# Learning antibody design against a Hyphomicrobiales site-specific integrase

The target is a site-specific integrase from Hyphomicrobiales, possibly a single domain of it: MRLYDRAGRRLYLNRAERKQFARSARAESPAMYLLCLTLLYTGCRISEALALTPQSFQRSSLSLSLVTLKRRRPGVVREIPVPRDLFAALDRVPEAPTSRLFPVHRATAWRMVKAVLARASISGAQAMPKGLRHGFGVNAIQCGVPLNLLARWMGHANMKTTAIYADATGPEERQIAARMW

The starting antibody Fv, numbered sequentially along its heavy (H:) and light (L:) chains: VH: QVQLVQSGAEVKKPGASVKVSCKASGYVSMLHETSWVRQAPGQGIEWMGWIKFLDDGTNYAQKVQGRVTMTTDRSTSTAYMDLRSLRSDDTAVYYCARSELDFTKSQIVNLGMDVWGQGTTVTVSS VL: DVVMTQSPLSLPVTLGQPASISCRSSQSLVDSDGDTYLNWFQQRPGQSPRRLIYKASNRDSGVPDRFSGSGSGTDFTLKISRVEAEDVGFYYCMQSLRTSSTFGGGTKVEIK

Structure prediction before any mutation:
Amino acid sequence: MRLYDRAGRRLYLNRAERKQFARSARAESPAMYLLCLTLLYTGCRISEALALTPQSFQRSSLSLSLVTLKRRRPGVVREIPVPRDLFAALDRVPEAPTSRLFPVHRATAWRMVKAVLARASISGAQAMPKGLRHGFGVNAIQCGVPLNLLARWMGHANMKTTAIYADATGPEERQIAARMW
Amino acid sequence: QVQLVQSGAEVKKPGASVKVSCKASGYVSMLHETSWVRQAPGQGIEWMGWIKFLDDGTNYAQKVQGRVTMTTDRSTSTAYMDLRSLRSDDTAVYYCARSELDFTKSQIVNLGMDVWGQGTTVTVSS
Amino acid sequence: DVVMTQSPLSLPVTLGQPASISCRSSQSLVDSDGDTYLNWFQQRPGQSPRRLIYKASNRDSGVPDRFSGSGSGTDFTLKISRVEAEDVGFYYCMQSLRTSSTFGGGTKVEIK
Repeated sequence: MRLYDRAGRRLYLNRAERKQFARSARAESPAMYLLCLTLLYTGCRISEALALTPQSFQRSSLSLSLVTLKRRRPGVVREIPVPRDLFAALDRVPEAPTSRLFPVHRATAWRMVKAVLARASISGAQAMPKGLRHGFGVNAIQCGVPLNLLARWMGHANMKTTAIYADATGPEERQIAARMW
Repeated sequence: QVQLVQSGAEVKKPGASVKVSCKASGYVSMLHETSWVRQAPGQGIEWMGWIKFLDDGTNYAQKVQGRVTMTTDRSTSTAYMDLRSLRSDDTAVYYCARSELDFTKSQIVNLGMDVWGQGTTVTVSS
Repeated sequence: DVVMTQSPLSLPVTLGQPASISCRSSQSLVDSDGDTYLNWFQQRPGQSPRRLIYKASNRDSGVPDRFSGSGSGTDFTLKISRVEAEDVGFYYCMQSLRTSSTFGGGTKVEIK
């Protein structure tokens, strides 16, 4: 797993592209817009977002419970905090307690995400759902999130998987170090 | 419970600029619009524009187009309104307000401004 | 731009009596889903505005039930069923259908 391909092209959405993705997603239905924002701010896989139900809400911590799909053992759950207003918008979606928040096929959601990326003028190797997930990881490190916490949020069983983000250098490195002074 | 706290009163000369801040209660709000309005002495309310924290999208009223810039700082949950080339008729109380959005319909519904700042008096005089 | 016109501009009222404020828009405020994008705000003397009504008829949290909104399309009404002393101040309608919001000119409510 890597953040650049052999030609040196970026495989993740940078901060500007994340903003353009969010703006472009506004053109979708409200439910699909919220799906896009969920992918953006949790870094989860499409299949993980599509499994969300009203039972996934952890109201005391304003977090979502996600079932980790790329583990050897089924049923591993992780919690990811989300922005307060995103949580509130998701919690108001009218669903039966066990109904999926986003009742669409994975292929439909995939095509929608690709269309949103295209409208945002994001066309490189990063223009796919994995690019959103990598963008979440890079953005987290650039904001000073510890690798162990990021590994938990992304559902990585092995720190080697998360370690690809350790070299995401940003202009914030001096600012982060200053917190120790 | 969200509160919006604005910067203090300002006295300016014609031709100067003013930048008013609007800090949310320390939470990050991603989805809603921060609107700016003003109210001249003895007058009604005039909408100036809005900005979104999520994507920095803006929309400005025609009367102030070209003179206003709205920005955000997500790290401090603060929105800013910068008005340039001030004139005496820009004397007013300036308010920020948060728009409430509803995502449960076939389109996003704007429910209007549910939280208001305390106001910032800007006086423009020679 | 949607023009919002309120009447009356000044409304002297008697305590305990009903009061009614009209708002008219230059364009329909109803969208394709049938939602109406009309708000009512109260501004007490020396205070910031406060939302009373959203979507033409929905009372905001904490707003007394003596306030009610009605209307559709271009004609809207805010009613106070029994005016109290604390209701003195200015009342504004606002449309939020367009990306650019516009306010009515305001109605001053004062006790006779």

None of these binders has been made or tested, so every structure and binding effect here is a prediction.

## H:p.Leu31Trp

What happens when H:Leu31 in CDR-H1 becomes tryptophan? Predicted affinity is far lower. The leucine rests against target Asp85 and hydrogen-bonds to it through the backbone, whereas the variant has no reliably modelled binding position. The double ring may be too bulky here.

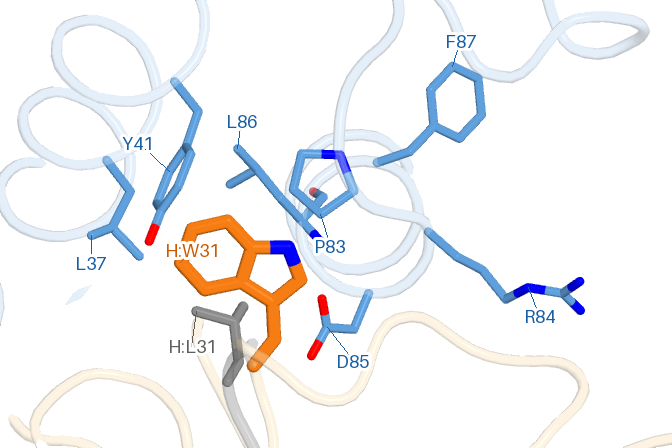
H:p.Leu31Trp overlaid on the earlier pose near target Leu37, Asp85 and Leu86, with the old side chain gray, the new one orange and target residues blue. These views use one predicted model apiece and draw its polar contacts as dashes; the text goes by what most predictions agree on, which may be fewer bonds.

## H:p.Ser106Asp

How does an acid fare in place of H:Ser106 in CDR-H3? The variant ranks much worse. The serine only grazes target Pro30, and with aspartate the complex becomes uncertain. So slight a contact does not explain the drop.

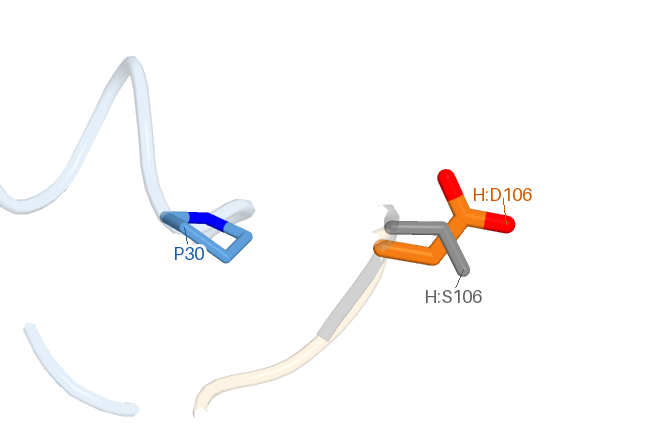
H:p.Ser106Asp beside target Pro30.

## H:p.Asp55Gly and H:p.Ile108Leu

What follows from glycine at H:55 in CDR-H2 together with leucine at H:108 in CDR-H3? The pair is expected to reduce affinity sharply. H:Asp55 lies against target Arg23 and forms a backbone hydrogen bond with it, while H:Ile108 fits against target Arg26, Pro30 and Tyr33. No dependable arrangement emerges for the variant. Glycine could loosen its loop, or leucine's different branching could spoil the fit, but the effects cannot be separated.

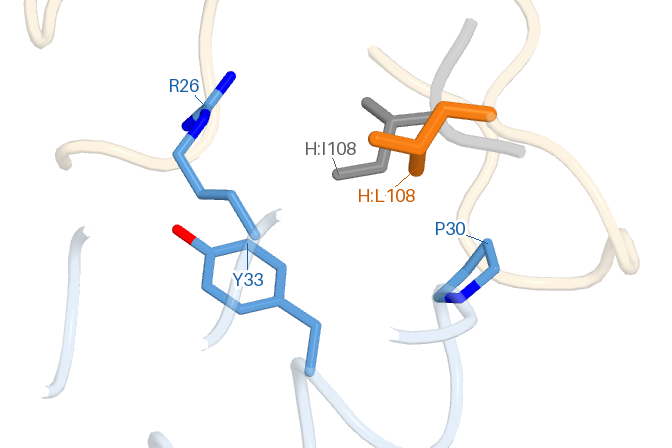
H:p.Ile108Leu with target Arg26, Pro30 and Tyr33.

## H:p.Ser106Leu

What does a hydrophobic leucine do at H:106? Predicted affinity decreases steeply. Leucine could in principle cover more of target Pro30 than serine does, yet its placement on the target is unresolved. Aspartate's charge is therefore unlikely to be the whole problem at this position.

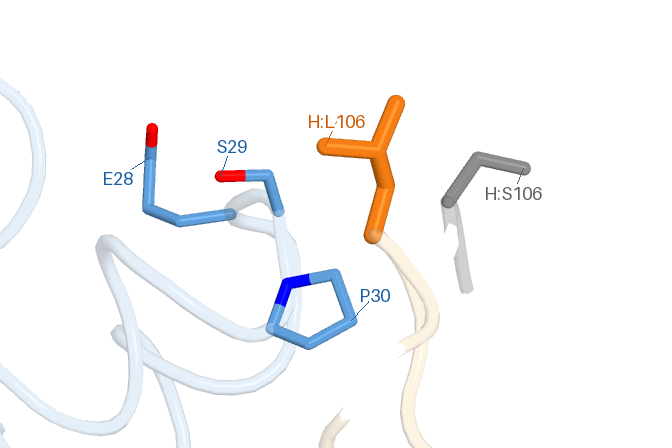
H:p.Ser106Leu overlaid on the earlier pose near target Glu28, Ser29 and Pro30.

## H:p.Asp56Tyr and H:p.Phe103Tyr

How do tyrosines at H:56 in CDR-H2 and H:103 in CDR-H3 compare with the running best? Together they rank far lower. H:Asp56 forms a salt bridge with target Lys19, and H:Phe103 nestles against target Tyr33, Leu34 and Ala89. The variant, which cannot be placed with confidence, removes that negative charge and adds a hydroxyl to a ring in largely nonpolar surroundings. Either could contribute.

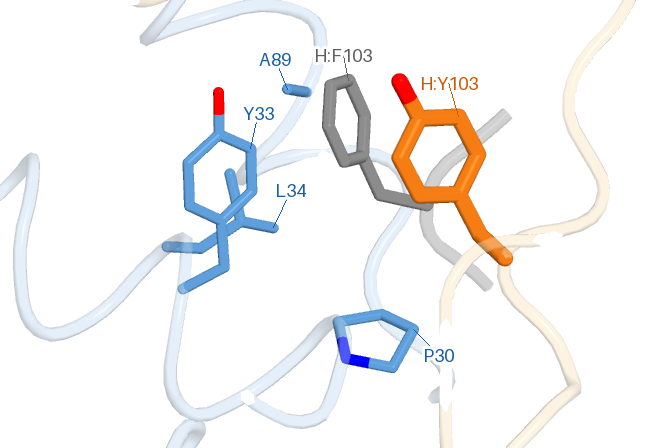
H:p.Phe103Tyr with target Pro30, Tyr33, Leu34 and Ala89.

## H:p.Phe103Asp

What if H:Phe103 alone becomes aspartate? A large decrease in affinity is predicted, and the model gives no trustworthy complex. A short, charged side chain is probably a poor substitute for a ring covering target Tyr33, Leu34 and Ala89, since burying a charge means stripping away its water.

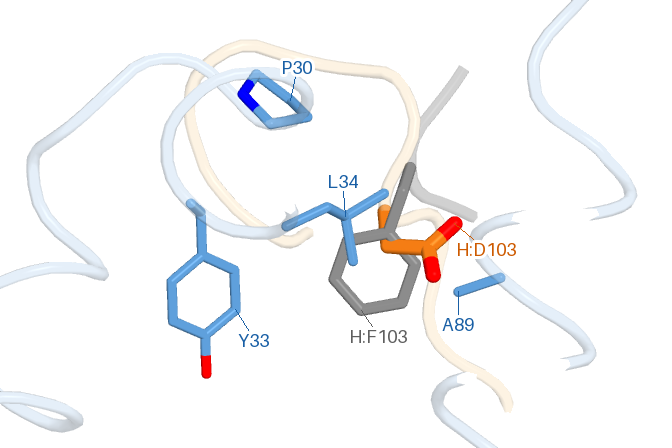
H:p.Phe103Asp overlaid on the earlier pose near target Pro30, Tyr33, Leu34 and Ala89.

## H:p.Tyr27His and H:p.Gly57Ile

What comes of histidine at H:27 in CDR-H1 combined with isoleucine at H:57 in CDR-H2? This variant ranks far below the running best. H:Tyr27 leans on target Arg84, and H:Gly57 just brushes target Arg23, but after the replacements the binding mode is unclear. The smaller ring may cover less of the arginine, or isoleucine may strain a turn that suits glycine.

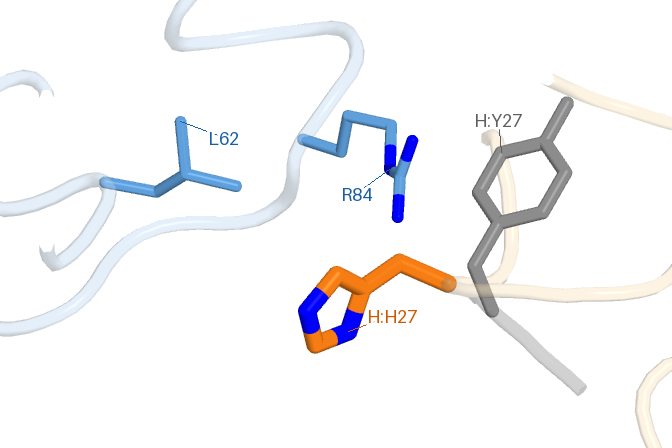
H:p.Tyr27His overlaid on the earlier pose near target Leu62 and Arg84.

## H:p.Ser106Val

How does the compact, branched valine compare with H:Ser106? Predicted affinity is much lower. Serine's faint contact with target Pro30 gives way to an uncertain complex, even though valine is only modestly larger.

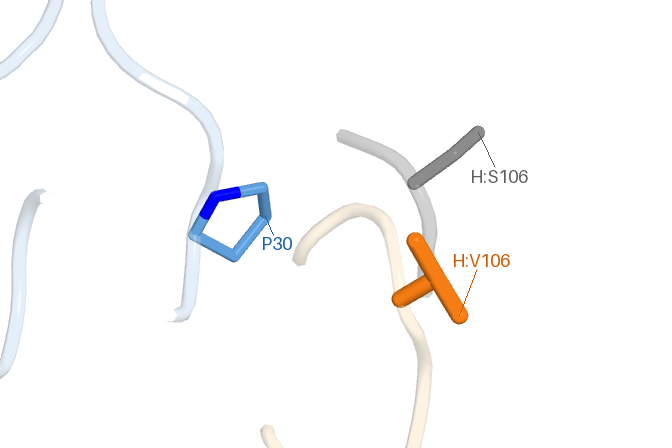
H:p.Ser106Val beside target Pro30.

## H:p.Ser106Gly

And what if H:106 has no side chain at all? Glycine is expected to reduce affinity greatly, and the model settles on no convincing placement. Acidic, hydrophobic and minimal replacements all share this result, which the light touch on target Pro30 cannot account for. Serine's small, polar side chain may help hold CDR-H3 in shape.

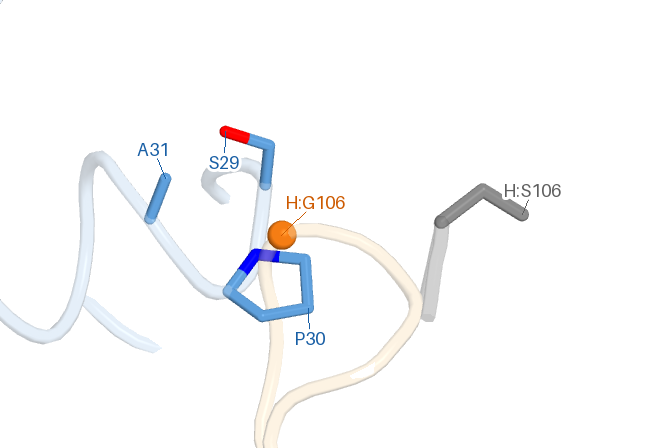
H:p.Ser106Gly overlaid on the earlier pose near target Ser29, Pro30 and Ala31.

## H:p.Lys105Gly

What does glycine do in place of H:Lys105, also in CDR-H3? Predicted affinity increases, and this variant becomes the running best. Lysine and glycine both merely skim target Pro30, so the contacts offer no explanation. Glycine may let the loop bend more comfortably, or shedding a positive charge may suit an arginine-rich target.

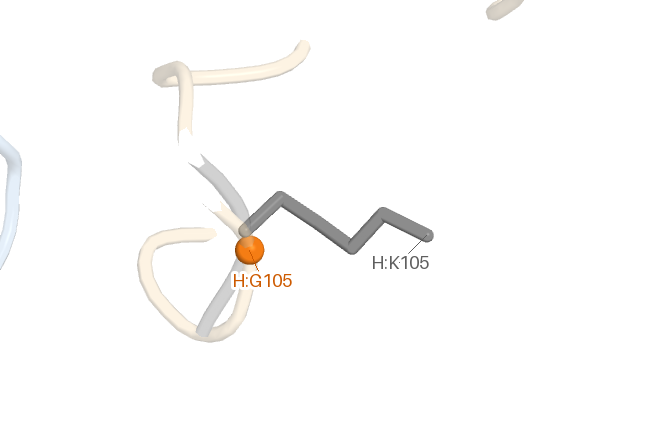
H:p.Lys105Gly, with no target residue close enough to be drawn.

## H:p.Tyr27Phe

With H:Gly105 carried forward, what is the effect of removing the hydroxyl from H:Tyr27? The variant ranks much lower. Phenylalanine still lies against target Arg84, as tyrosine does, so that contact does not explain the loss. The hydroxyl itself appears to matter, perhaps as a polar partner for nearby target Asp85.

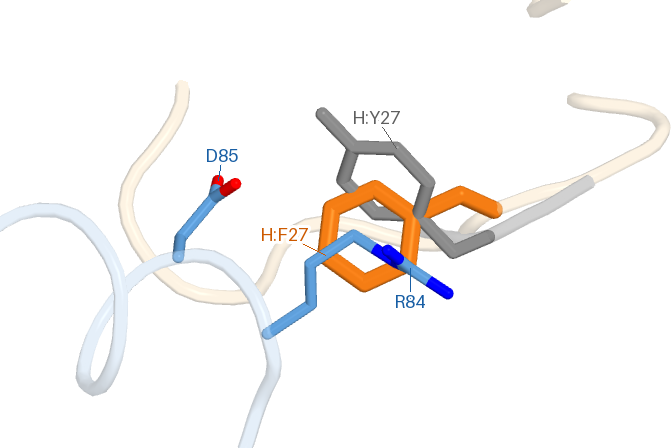
H:p.Tyr27Phe with target Arg84 and Asp85.

## H:p.Leu54Tyr

How does tyrosine fare in place of H:Leu54 in CDR-H2? Predicted affinity falls a long way. The leucine sits against target Ala22, Leu37 and Tyr41, all on helices, while the variant has no well-defined place on the target. A longer, rigid side chain with a polar tip probably fits this hydrophobic patch poorly.

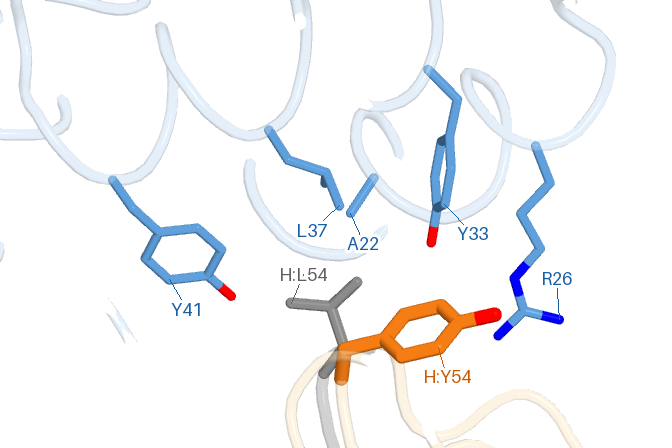
H:p.Leu54Tyr overlaid on the earlier pose near target Ala22, Leu37 and Tyr41.

## H:p.Asp55Glu

What changes when H:Asp55 keeps its charge but grows by a methylene group? Glutamate is expected to reduce affinity substantially. In the running best, the aspartate contacts target Lys19 and Arg23, makes a backbone hydrogen bond to Arg23 and forms a salt bridge with target Arg26. None of this can be confirmed in the variant's uncertain model. The short side chain's geometry seems to matter, beyond its charge.

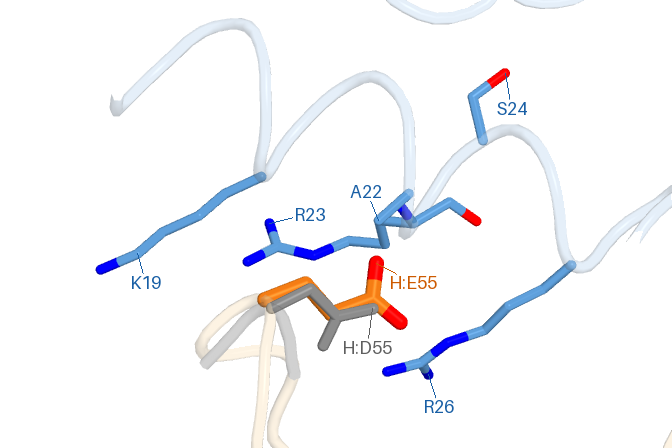
H:p.Asp55Glu overlaid on the earlier pose near target Lys19, Arg23 and Arg26.

## H:p.Leu31Phe and H:p.Lys52Ala

What results from phenylalanine at H:31 together with alanine at H:52 in CDR-H2? The pair is expected to enhance affinity, and both replacements join the running best.

H:Leu31 touches target Leu37, Asp85 and Leu86. Phenylalanine keeps these neighbours and reaches target Tyr33, though the backbone hydrogen bond to Asp85 is lost. H:Lys52 presses against target Arg26, positive charge beside positive charge, whereas alanine hardly reaches it. Elsewhere, H:Tyr27 gains a hydrogen bond to target Asp85, both it and H:Met30 settle against that residue, and H:Thr104 loses contact with target Arg92.

Fuller packing, from a ring smaller than tryptophan's, and relief of repulsion are both plausible causes. Neither replacement is tried alone, so the credit stays with the pair.

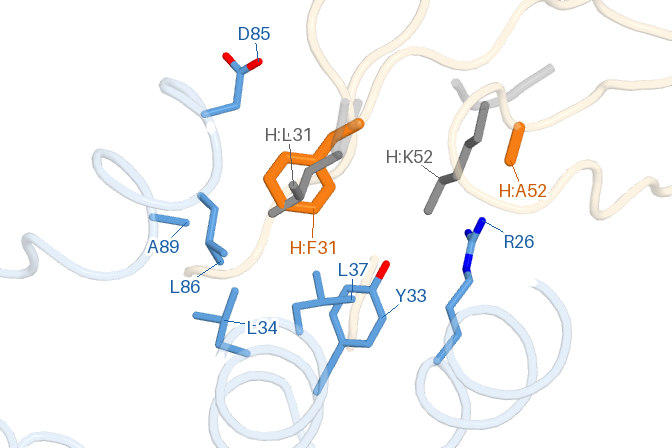
H:p.Leu31Phe and H:p.Lys52Ala with target Arg26, Tyr33, Leu37, Asp85 and Leu86.

## H:p.Glu100Leu

What happens when H:Glu100 in CDR-H3 trades its charge for a hydrophobic side chain? The variant ranks higher and takes over as the running best. Neither residue makes lasting contact with the target, so the effect is probably indirect. H:Phe103 now meets target Ala89, a contact missing from the preceding design, while H:Phe31 leaves target Tyr33. Leucine may support a slightly different seating of the loop.

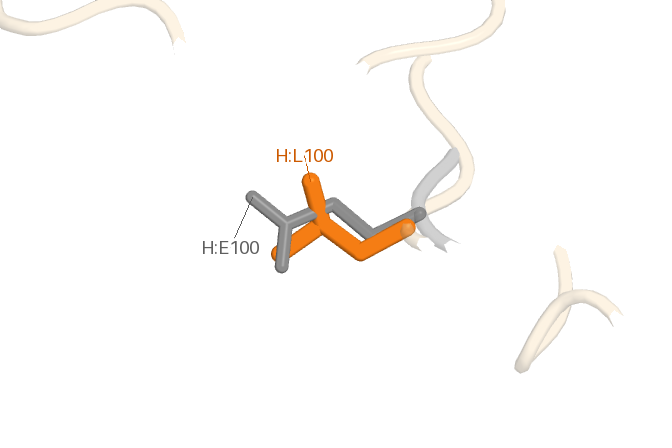
H:p.Glu100Leu, with no target residue near enough to be shown.

## H:p.Thr34Ile and H:p.Gln107Lys

How do isoleucine at H:34 in CDR-H1 and lysine at H:107 in CDR-H3 fare together? Predicted affinity is lower. H:34 stays clear of steady target contact, and H:107 only grazes target Pro30 before and after. H:Phe31 regains target Tyr33, but H:Phe103 loses target Leu34. A shift in the loops or the added positive charge could be responsible, and neither replacement can be singled out.

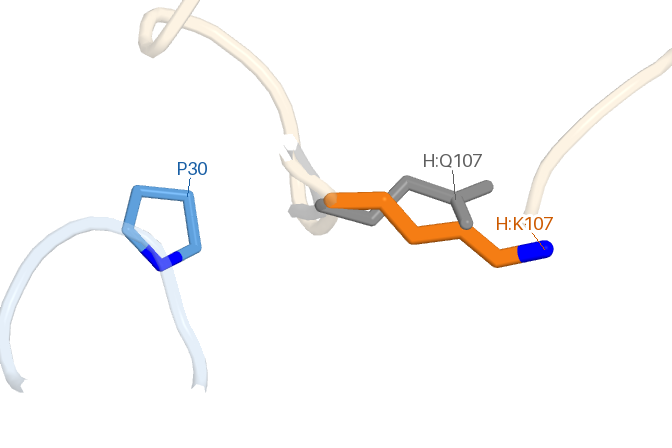
H:p.Gln107Lys beside target Pro30.

## H:p.Phe103Tyr

What does tyrosine at H:103 do as a single replacement in the running best? It ranks worse. Phenylalanine contacts target Pro30, Tyr33, Leu34 and Ala89, and tyrosine keeps only Ala89. H:Phe31 gains target Tyr33 but loses target Leu86, while H:Asp55 and H:Asp56 move against target Lys19. As with aspartate at H:103, a polar group appears ill suited to this nonpolar surface.

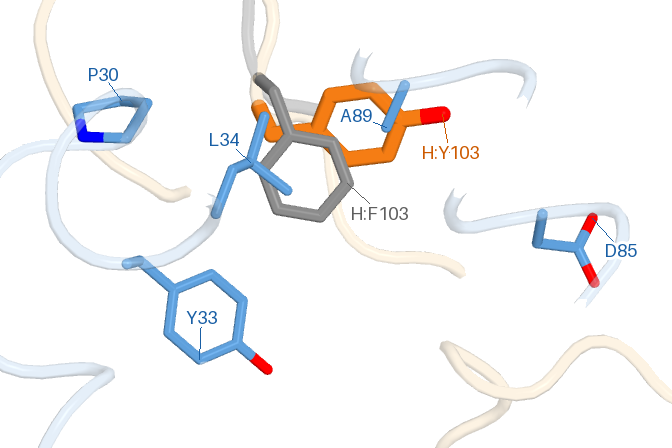
H:p.Phe103Tyr with target Pro30, Tyr33, Leu34, Asp85 and Ala89.

## The resulting design

The best design overall carries H:p.Leu31Phe, H:p.Lys52Ala, H:p.Glu100Leu and H:p.Lys105Gly. It ranks far higher than the start, and its interface is modelled with confidence.

Its sequence is: VH: QVQLVQSGAEVKKPGASVKVSCKASGYVSMFHETSWVRQAPGQGIEWMGWIAFLDDGTNYAQKVQGRVTMTTDRSTSTAYMDLRSLRSDDTAVYYCARSLLDFTGSQIVNLGMDVWGQGTTVTVSS VL: DVVMTQSPLSLPVTLGQPASISCRSSQSLVDSDGDTYLNWFQQRPGQSPRRLIYKASNRDSGVPDRFSGSGSGTDFTLKISRVEAEDVGFYYCMQSLRTSSTFGGGTKVEIK

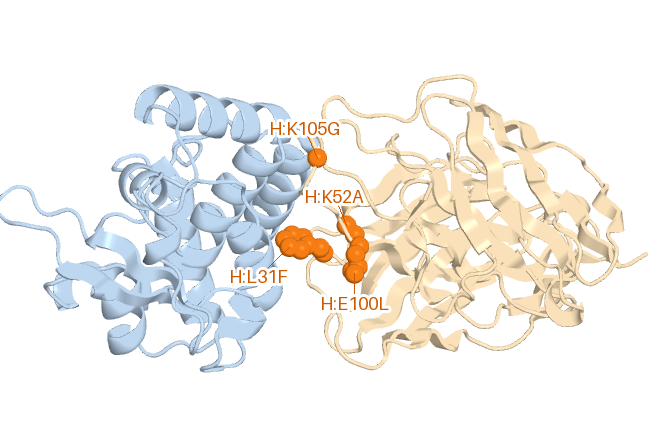
The whole final complex, with the target pale blue, the binder pale orange and the side chains that differ from the start as orange spheres.

## What this target wants from a binder

The predictions favor a heavy-chain interface with hydrophobic side chains on the target's helices. H:Phe103 covers target Pro30, Tyr33, Leu34 and Ala89, and H:Ile108 meets target Arg26, Pro30 and Tyr33. H:Leu54 lies on target Leu37 and Tyr41, H:Phe31 on target Leu37, Asp85 and Leu86, and H:Met30 reaches target Tyr41, Pro83, Asp85 and Leu86.

Around this core, the models favor polar partners. Target Asp85 forms hydrogen bonds with H:Tyr27, H:Ser29 and the H:Met30 backbone. The target's basic residues are met by acids: H:Glu33 pairs with Arg26, H:Asp56 pairs with Lys19, and H:Asp55 sits against Arg23. Alanine at H:52, tested only alongside H:Phe31, avoids a like charge beside Arg26.

Positions with little or no target contact count too, with the predictions favoring leucine at H:100, glycine at H:105 and the original serine at H:106. They disfavor tryptophan at H:31, tyrosine at H:54, polar groups at H:103, a longer acid at H:55 and loss of the hydroxyl at H:27.